Designing an antibody Fv against UPF0237 protein CME06_16130

The target is UPF0237 protein CME06_16130 from the FCB group, possibly a single domain of it: MSHRVIITALGRNAPGIASGVTGALADVGADILDMSQTLLGDFFTMIIVADLSTATIDFGMVQEHLADRGVELGVRIVAQHEDVFRYMHRI

The starting Fv, numbered sequentially along its heavy (H:) and light (L:) chains, is: VH: EVQLQESGPGLVQPSQSLSITCTVSGFPLSLDRIHWVRQSPGKGLEWLGVIDYQGDTYYNAAFISRLSISKDNSKSQVFFKMNSLQTNDTAIYFCVRISLSSGSNNYWGQGTLVTVSA VL: DVLMTQTPLSLPVSLGDQASISCRSSQTLENIFVDVQLEWYLQKPGQSPKLLIYKASTRFSGVPDRFSGSGSGTDFTLKISRVEAADLGVYYCFQFQYLPSTFGGGTKLEIK

In silico complex, binder last:
């Protein structure tokens, strides 16, 4: 079964930041299904839908790698299972 | 669970090279960042360098001329080499996994004592 | 390089005293998008350093609440509200927000 995750990235815009975020997903074997990037003033924002079914490591390790890469880039990167968003909407 | 274990020579003569192997388990080394730290008597903790998940290195400037860090992801091993040892390089050498995003996942090896003496 | 200046170098106390240890960085460790990468460690003789506080103020699991970390920017403090014998040893602050990562010089907490 494929496992979809939502990745959000927020930081100050800088050269190479978008490639850094997408590269971190490639490191863990994630398949990018869709993404949207927006610049809001000096701020970089990105939302990515990815599939982790081909990843060779568990979700906790994926979250850690993405967050660590985010620290290096000066960007907050958060990954959550798509199901977390479905539960948040079911009230 | 993440574990790190250093393996080193114990005793080294002055002007010789030091080689230490860090064996990592419980996390893939290809996504890991391994730091090297030493502790000498009376001098406290000293950061020596890091090898990142891609194999790129950064060294403490005081050591850059004689320090080399490399790894073999397939063996889950990180290699520390320092040339031209002197008696003041006597220390306990640690390999350390440091999570940049969470301190709760920082793991230290037990350390290996290296004594430099004629 | 970020220099971490730790004071005092030696802190003699009586058991039950309050203790306070300062760590100052030569440049700001603030970033509005990522948490500060400033940690406090305790090292007892013959042991590896043990994490006490991460992200400047968050206690590591199992660390007693008599330990507290505070500070931001360039000034960080570790406090021990009532010193016990188990708290004796050498305390280090550590920043790994910038390369090279740097330790403070250490503070030996010892009996008067």
């Amino acid at each position: 079964m494929s496992h979809r995750v939502i990745i959000t990235a927020l930081g100050r815009n800088a050269p190479g930041i978008a490639s850094g975020v997408t590269g971190a997903l490639a490191d863990v074997g994630a398949d990018i299904l869709d993404m949207s990037q927006t610049l809001l003033g000096d701020f970089f924002t990105m939302i990515i839908v990815a599939d982790l079914s081909t990843a060779t490591i568990d979700f906790g390790m994926v979250q850690e790698h993405l967050a660590d890469r985010g620290v290096e880039l000066g960007v907050r990167i958060v990954a959550q299972h798509e199901d977390v968003f479905r539960y948040m909407h079911r009230i | 669970e993440v574990q790190l274990q250093e393996s080193g020579p114990g005793l080294v003569q002055p002007s010789q090279s030091l080689s230490i192997t860090c064996t990592v388990s419980g996390f893939p080394l290809s996504l890991d960042r391994i730091h090297w730290v030493r502790q000498s008597p009376g001098k406290g903790l000293e950061w020596l360098g890091v090898i990142d998940y891609q194999g790129d290195t950064y060294y403490n400037a005081a050591f850059i001329s004689r320090l080399s860090i490399s790894k073999d992801n397939s063996k889950s091993q990180v290699f520390f080499k320092m040339n031209s040892l002197q008696t003041n390089d006597t220390a306990i050498y640690f390999c350390v996994r440091i999570s940049l995003s969470s301190g709760s996942n920082n793991y230290w090896g037990q350390g290996t004592l290296v004594t430099v003496s004629a | 390089d970020v220099l971490m200046t730790q004071t005092p170098l030696s802190l003699p106390v009586s058991l039950g005293d309050q203790a306070s240890i300062s760590c100052r960085s030569s440049q700001t460790l603030e970033n509005i998008f990522v948490d500060v990468q400033l940690e406090w460690y305790l090292q007892k003789p013959g042991q590896s350093p043990k994490l006490l506080i991460y992200k400047a103020s968050t206690r590591f699991s199992g660390v007693p609440d008599r330990f507290s970390g505070s500070g931001s920017g360039t000034d960080f403090t570790l406090k021990i509200s009532r010193v016990e014998a188990a708290d004796l040893g050498v305390y280090y602050c550590f920043q790994f927000q910038y390369l090279p990562s740097t330790f403070g010089g250490g503070t030996k907490l010892e009996i008067k």

Everything said here about structures and binding comes from computational prediction, not measurement.

1. Were the binder to carry H:R33N and H:R97N, how would it fare against the starting design, our first baseline? It is predicted to fare far worse. H:R33 forms salt bridges with the target's D68 and E72, and H:R97 with E64 (target residues carry no prefix). With the asparagines, no reliable binding position emerges. Short, neutral side chains probably cannot replace the arginines along this acidic helix, though the two swaps cannot be judged separately. The baseline stays.

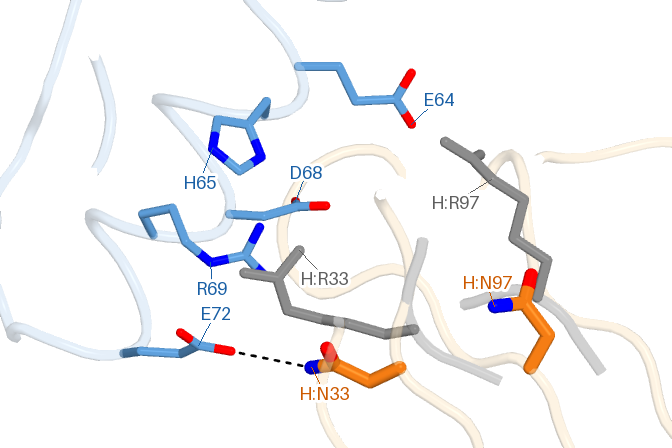
H:R33N and H:R97N beside target E64, D68 and E72, with old side chains gray, new ones orange and target residues blue. Only one of the repeated predictions is pictured each time, with dashes for its possible hydrogen bonds; the text goes by what most predictions agree on, which may be fewer bonds.

2. Is the variant with H:F27V and H:Y53Q worth making for tighter binding? No, it is expected to bind worse, and it is dropped. H:F27 has no lasting target contact, while H:Y53 hydrogen-bonds to D27 and R69 and rests against them and H65. The variant's placement is uncertain. Glutamine may lack the flat surface this site favors, or the smaller valine may unsettle the first heavy-chain loop.

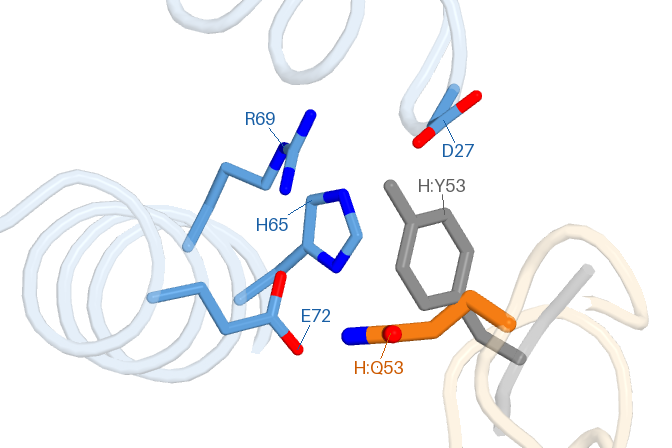
H:Y53Q with target D27, H65, R69 and E72.

3. How would H:S99G and L:N31D change engagement with the target? Predicted engagement is about the same, so the baseline stands. H:S99 hydrogen-bonds to E64 and D68, whereas glycine only brushes D68. L:N31 grazes G74, and the aspartate grazes R12 instead. Elsewhere, H:R33 loses its salt bridge to D68 and L:V34 gains contact with G74. The serine's hydrogen bonds seem either dispensable or offset by other changes.

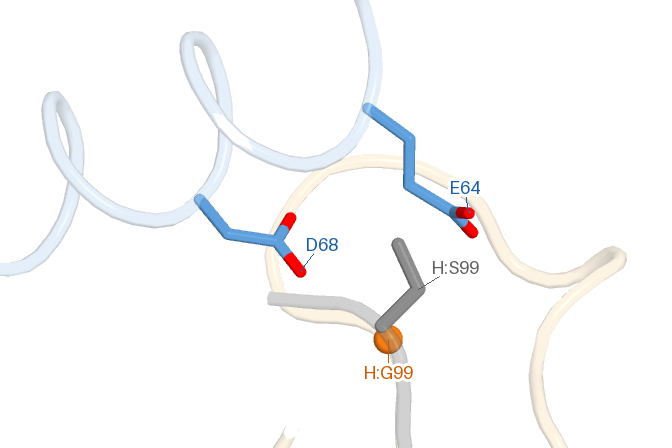
H:S99G with target E64 and D68.

4. How does binding shift, if at all, with H:P28V and L:F33L? It shifts downward in the prediction, and neither swap is kept. H:P28 lies against M61. L:F33 nestles against the strand residues L10, G11, R12 and F43, with a backbone hydrogen bond to R76. The variant has no dependable pose. Both replacements are hydrophobic, so the cost may lie in shape: the loss of the broad aromatic ring, the rigid proline, or both.

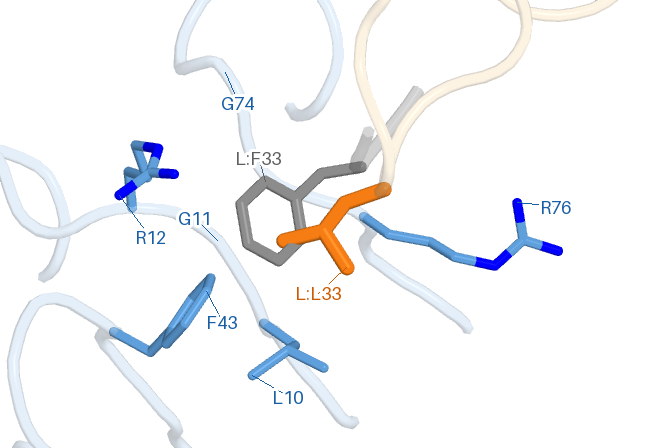
L:F33L with target L10, G11, R12, F43 and R76.

5. Does the variant with H:Y53L and H:S101D hold the target as well as the baseline does? No, it is predicted to hold on less well and is set aside. Leucine cannot make the side-chain hydrogen bonds of H:Y53 to D27 and R69. H:S101 sits against A67 and D68 and hydrogen-bonds to D68, so aspartate there would plausibly be repelled. The variant cannot be placed confidently, leaving both explanations tentative.

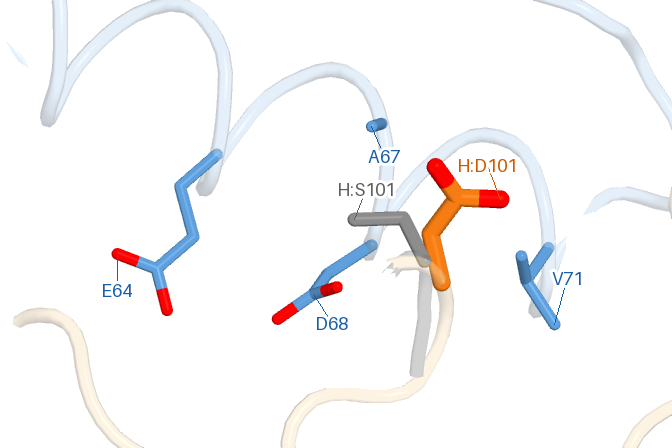
H:S101D with target E64, A67, D68 and V71.

6. Do H:R33V and H:S101H compromise binding relative to the baseline? Yes, modelled binding is worse, and the baseline remains. Valine gives up the salt bridges of H:R33 to D68 and E72 and scarcely reaches E72. H:H101 keeps the backbone hydrogen bond to D68 and leans on E64 and A67, but lacks the serine's side-chain bond to D68. A looser polar grip on the helix is the likely cause.

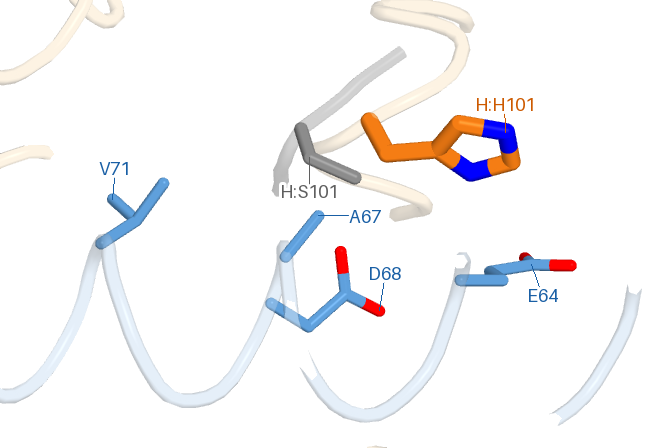
H:S101H with target E64, A67, D68 and V71.

7. Were the binder to carry H:Y53H and H:L100H, how would it compare with the baseline? It is predicted to do better, and both swaps enter the baseline. H:H53 retains the hydrogen bond to D27 and the packing against H65 and R69, though not the bond to R69. H:H100, like the leucine, touches D68, V71 and E72 and makes a backbone hydrogen bond to D68. Meanwhile L:V34 gains G74 and H:S101 loses some packing. A polar ring may suit the acidic surroundings of H:100, but the contacts do not clearly explain the gain.

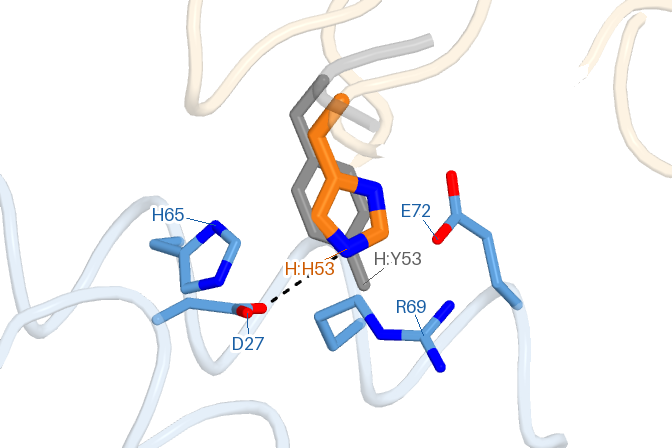
H:Y53H with target D27, H65, R69 and E72.

8. Is the variant with H:D32S and L:I32E worth making for tighter binding? Yes, it is expected to bind better, and it becomes the baseline. H:D32 holds a negative charge close to D68, while serine is neutral and makes no steady contact. L:I32 only skims R76, whereas glutamate forms a salt bridge with R12. Relieved repulsion, added attraction or both probably account for the gain, even though H:S101 loses its side-chain hydrogen bond to D68.

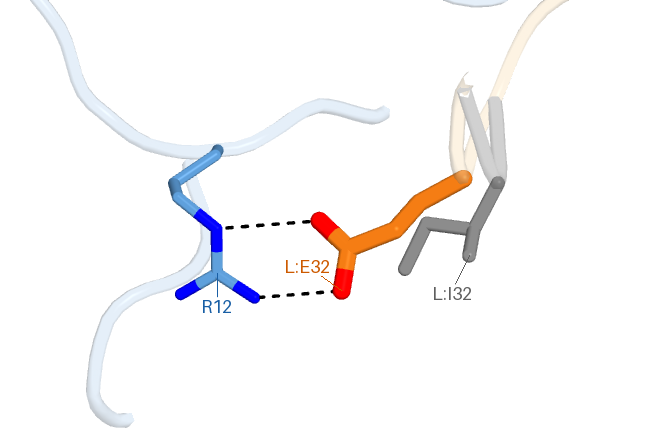
L:I32E with target R12.

9. How would H:L31Q and L:V34N change engagement with the target? They greatly weaken predicted engagement and are discarded. In the baseline, H:L31 fits against D27, V28, I57 and H65, and L:V34 against V71 and G74. The variant settles into no trustworthy pose. Each swap puts a polar amide where a hydrophobic side chain packs, and burying an amide without hydrogen-bond partners is probably costly.

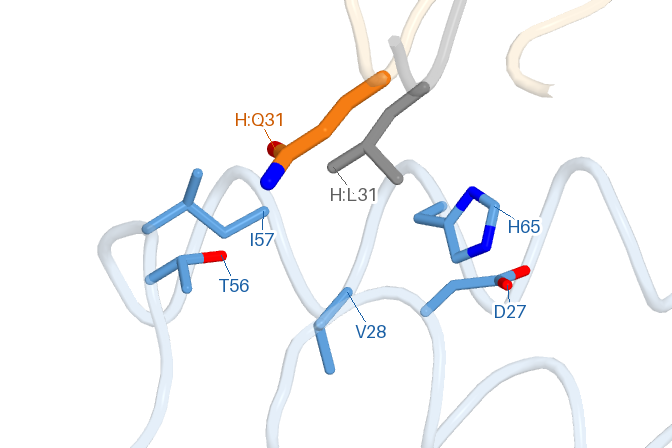
H:L31Q, overlaid on the earlier design's pose, with target D27, V28, I57 and H65.

10. How does binding shift, if at all, with H:S99K and L:F33A? Computed binding shifts sharply downward, so the baseline is unchanged. Alanine keeps the backbone hydrogen bond to R76 and touches V75, but loses the ring's packing against L10, G11, R12 and F43. H:K99 trades the serine's hydrogen bond to D68 for a salt bridge with E64, while H:R97 loses its own bridge to E64. The lysine thus seems only to take over an existing interaction, leaving the missing ring uncompensated.

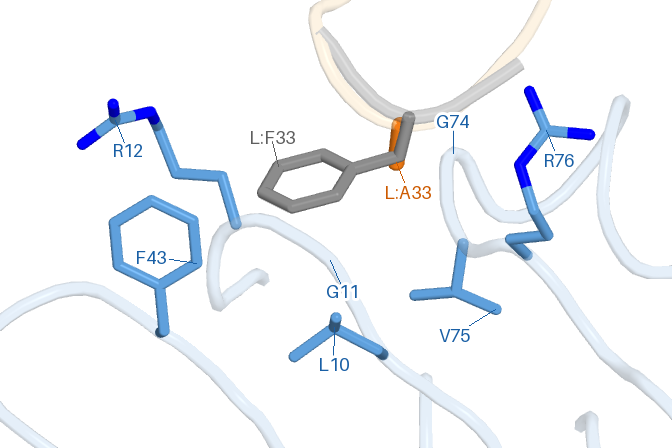
L:F33A with target L10, G11, R12, F43, V75 and R76.

11. Does the variant with L:F33G and L:Q37M hold the target as well as the baseline does? No, its predicted hold is far weaker, and it is not carried forward. Methionine rests against V71 just as L:Q37 does. Glycine loses both the packing of L:F33 and its backbone hydrogen bond, leaving a glancing contact with R76. This points to the phenylalanine as the main loss, although the swap is not tested alone.

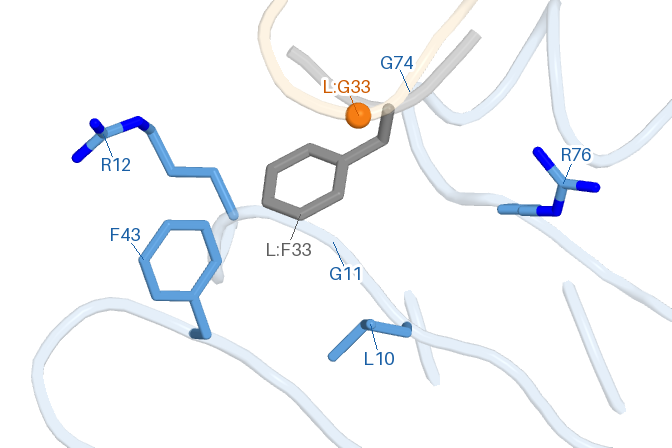
L:F33G with target L10, G11, R12, F43 and R76.

12. Do H:L31Y and L:F33D compromise binding relative to the baseline? Yes, severely in the prediction, and both are dropped. No reliable pose emerges, so only the old contacts offer clues. Tyrosine may be too bulky for the leucine's place by V28, I57 and H65. Aspartate, despite the nearby R12 and R76, is probably a poor substitute for a ring lying against the hydrophobic L10 and F43.

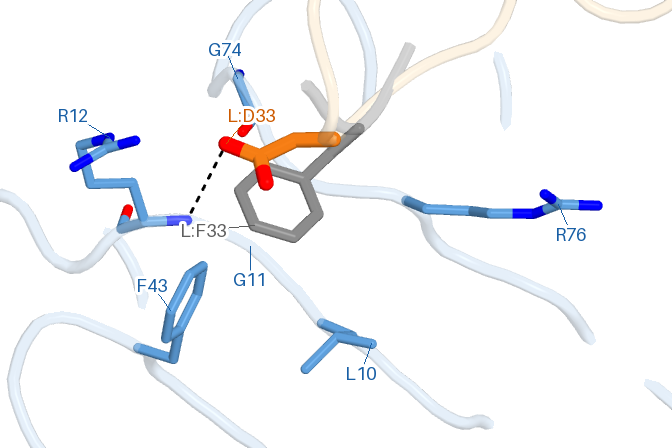
L:F33D with target L10, G11, R12, F43 and R76.

13. Were the binder to carry H:S99H and L:F33R, how would it fare against the baseline? It is expected to fare far worse, so the baseline holds. The variant's position on the target is unresolved. Arginine replaces the aromatic ring with a positive charge that R12 and R76 may repel, and histidine may crowd the spot where H:S99 hydrogen-bonds to D68. Together with the previous trial, this suggests that neither charge suits L:33.

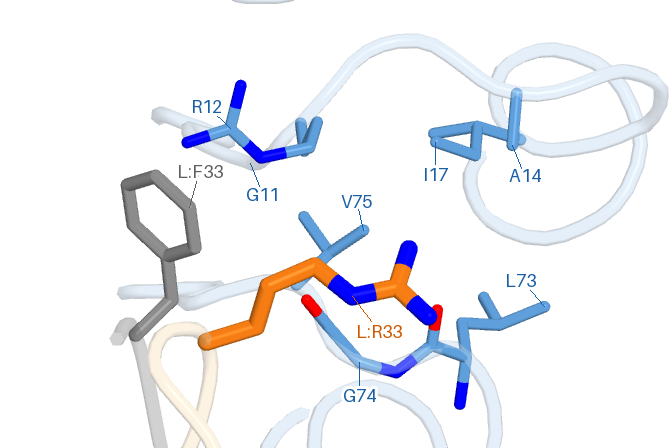
L:F33R, overlaid on the earlier design's pose, with target G11, R12, G74 and V75.

14. Is the variant with H:S102N and H:S104E worth making for tighter binding? Yes, it is predicted to bind better and takes over as the baseline. Neither serine contacts the target steadily. Afterward, H:N102 just grazes E64 and H:E104 makes no stable contact. Nearby, however, H:H100 gains a hydrogen bond to E72, H:S99 settles against E64, and H:S101 moves its packing from E64 to A67. The benefit may be indirect, through the shape of the third heavy-chain loop.

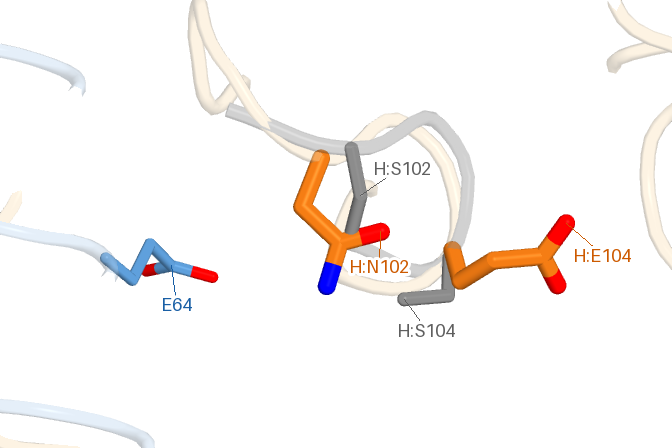
H:S102N and H:S104E with target E64.

15. How would H:P28G and H:L31S change engagement with the target? They weaken modelled engagement by a wide margin and are not kept. Glycine loses the proline's contact with M61. Serine still touches H65 but no longer reaches D27 or V28 as H:L31 does, and H:H100 loses its hydrogen bond to E72. The smaller residues probably leave this hydrophobic patch poorly covered.

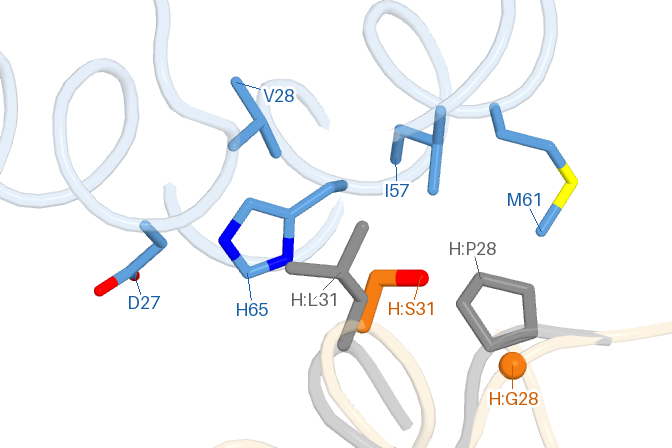
H:P28G and H:L31S with target D27, V28, I57, M61 and H65.

The best design overall comes from trial 14 and carries H:D32S, H:Y53H, H:L100H, H:S102N, H:S104E and L:I32E. It is predicted to bind far better than the start, with a confidently modelled interface. Its sequence is: VH: EVQLQESGPGLVQPSQSLSITCTVSGFPLSLSRIHWVRQSPGKGLEWLGVIDHQGDTYYNAAFISRLSISKDNSKSQVFFKMNSLQTNDTAIYFCVRISHSNGENNYWGQGTLVTVSA VL: DVLMTQTPLSLPVSLGDQASISCRSSQTLENEFVDVQLEWYLQKPGQSPKLLIYKASTRFSGVPDRFSGSGSGTDFTLKISRVEAADLGVYYCFQFQYLPSTFGGGTKLEIK

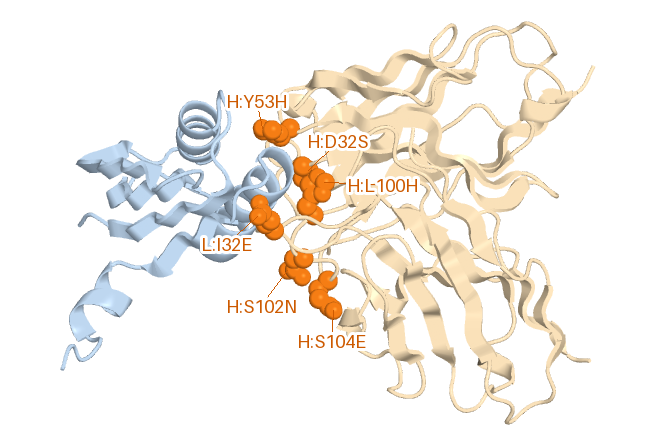
The whole final complex, with the target pale blue, the binder pale orange and side chains that differ from the start as orange spheres.

What does this target want from a binder? Since the swaps come in pairs, the role of any single position is inferred. The predictions favor two hydrophobic anchors: phenylalanine at L:33 against L10, G11, R12 and F43, and leucine at H:31 against D27, V28 and H65. Proline at H:28 and valine at L:34 appear to support them.

They also favor matched charges, with arginines at H:33 and H:97 facing the acidic E64, D68 and E72, and acidic residues at L:32 and L:35 facing R12 and R76. The preferred design has hydrogen-bonding histidines at H:53 and H:100, small neutral residues at H:32, H:99 and H:101, and asparagine and glutamate at H:102 and H:104. The predictions argue against removing the arginines, placing negative charge beside D68, enlarging H:L31, or making either anchor smaller or more polar.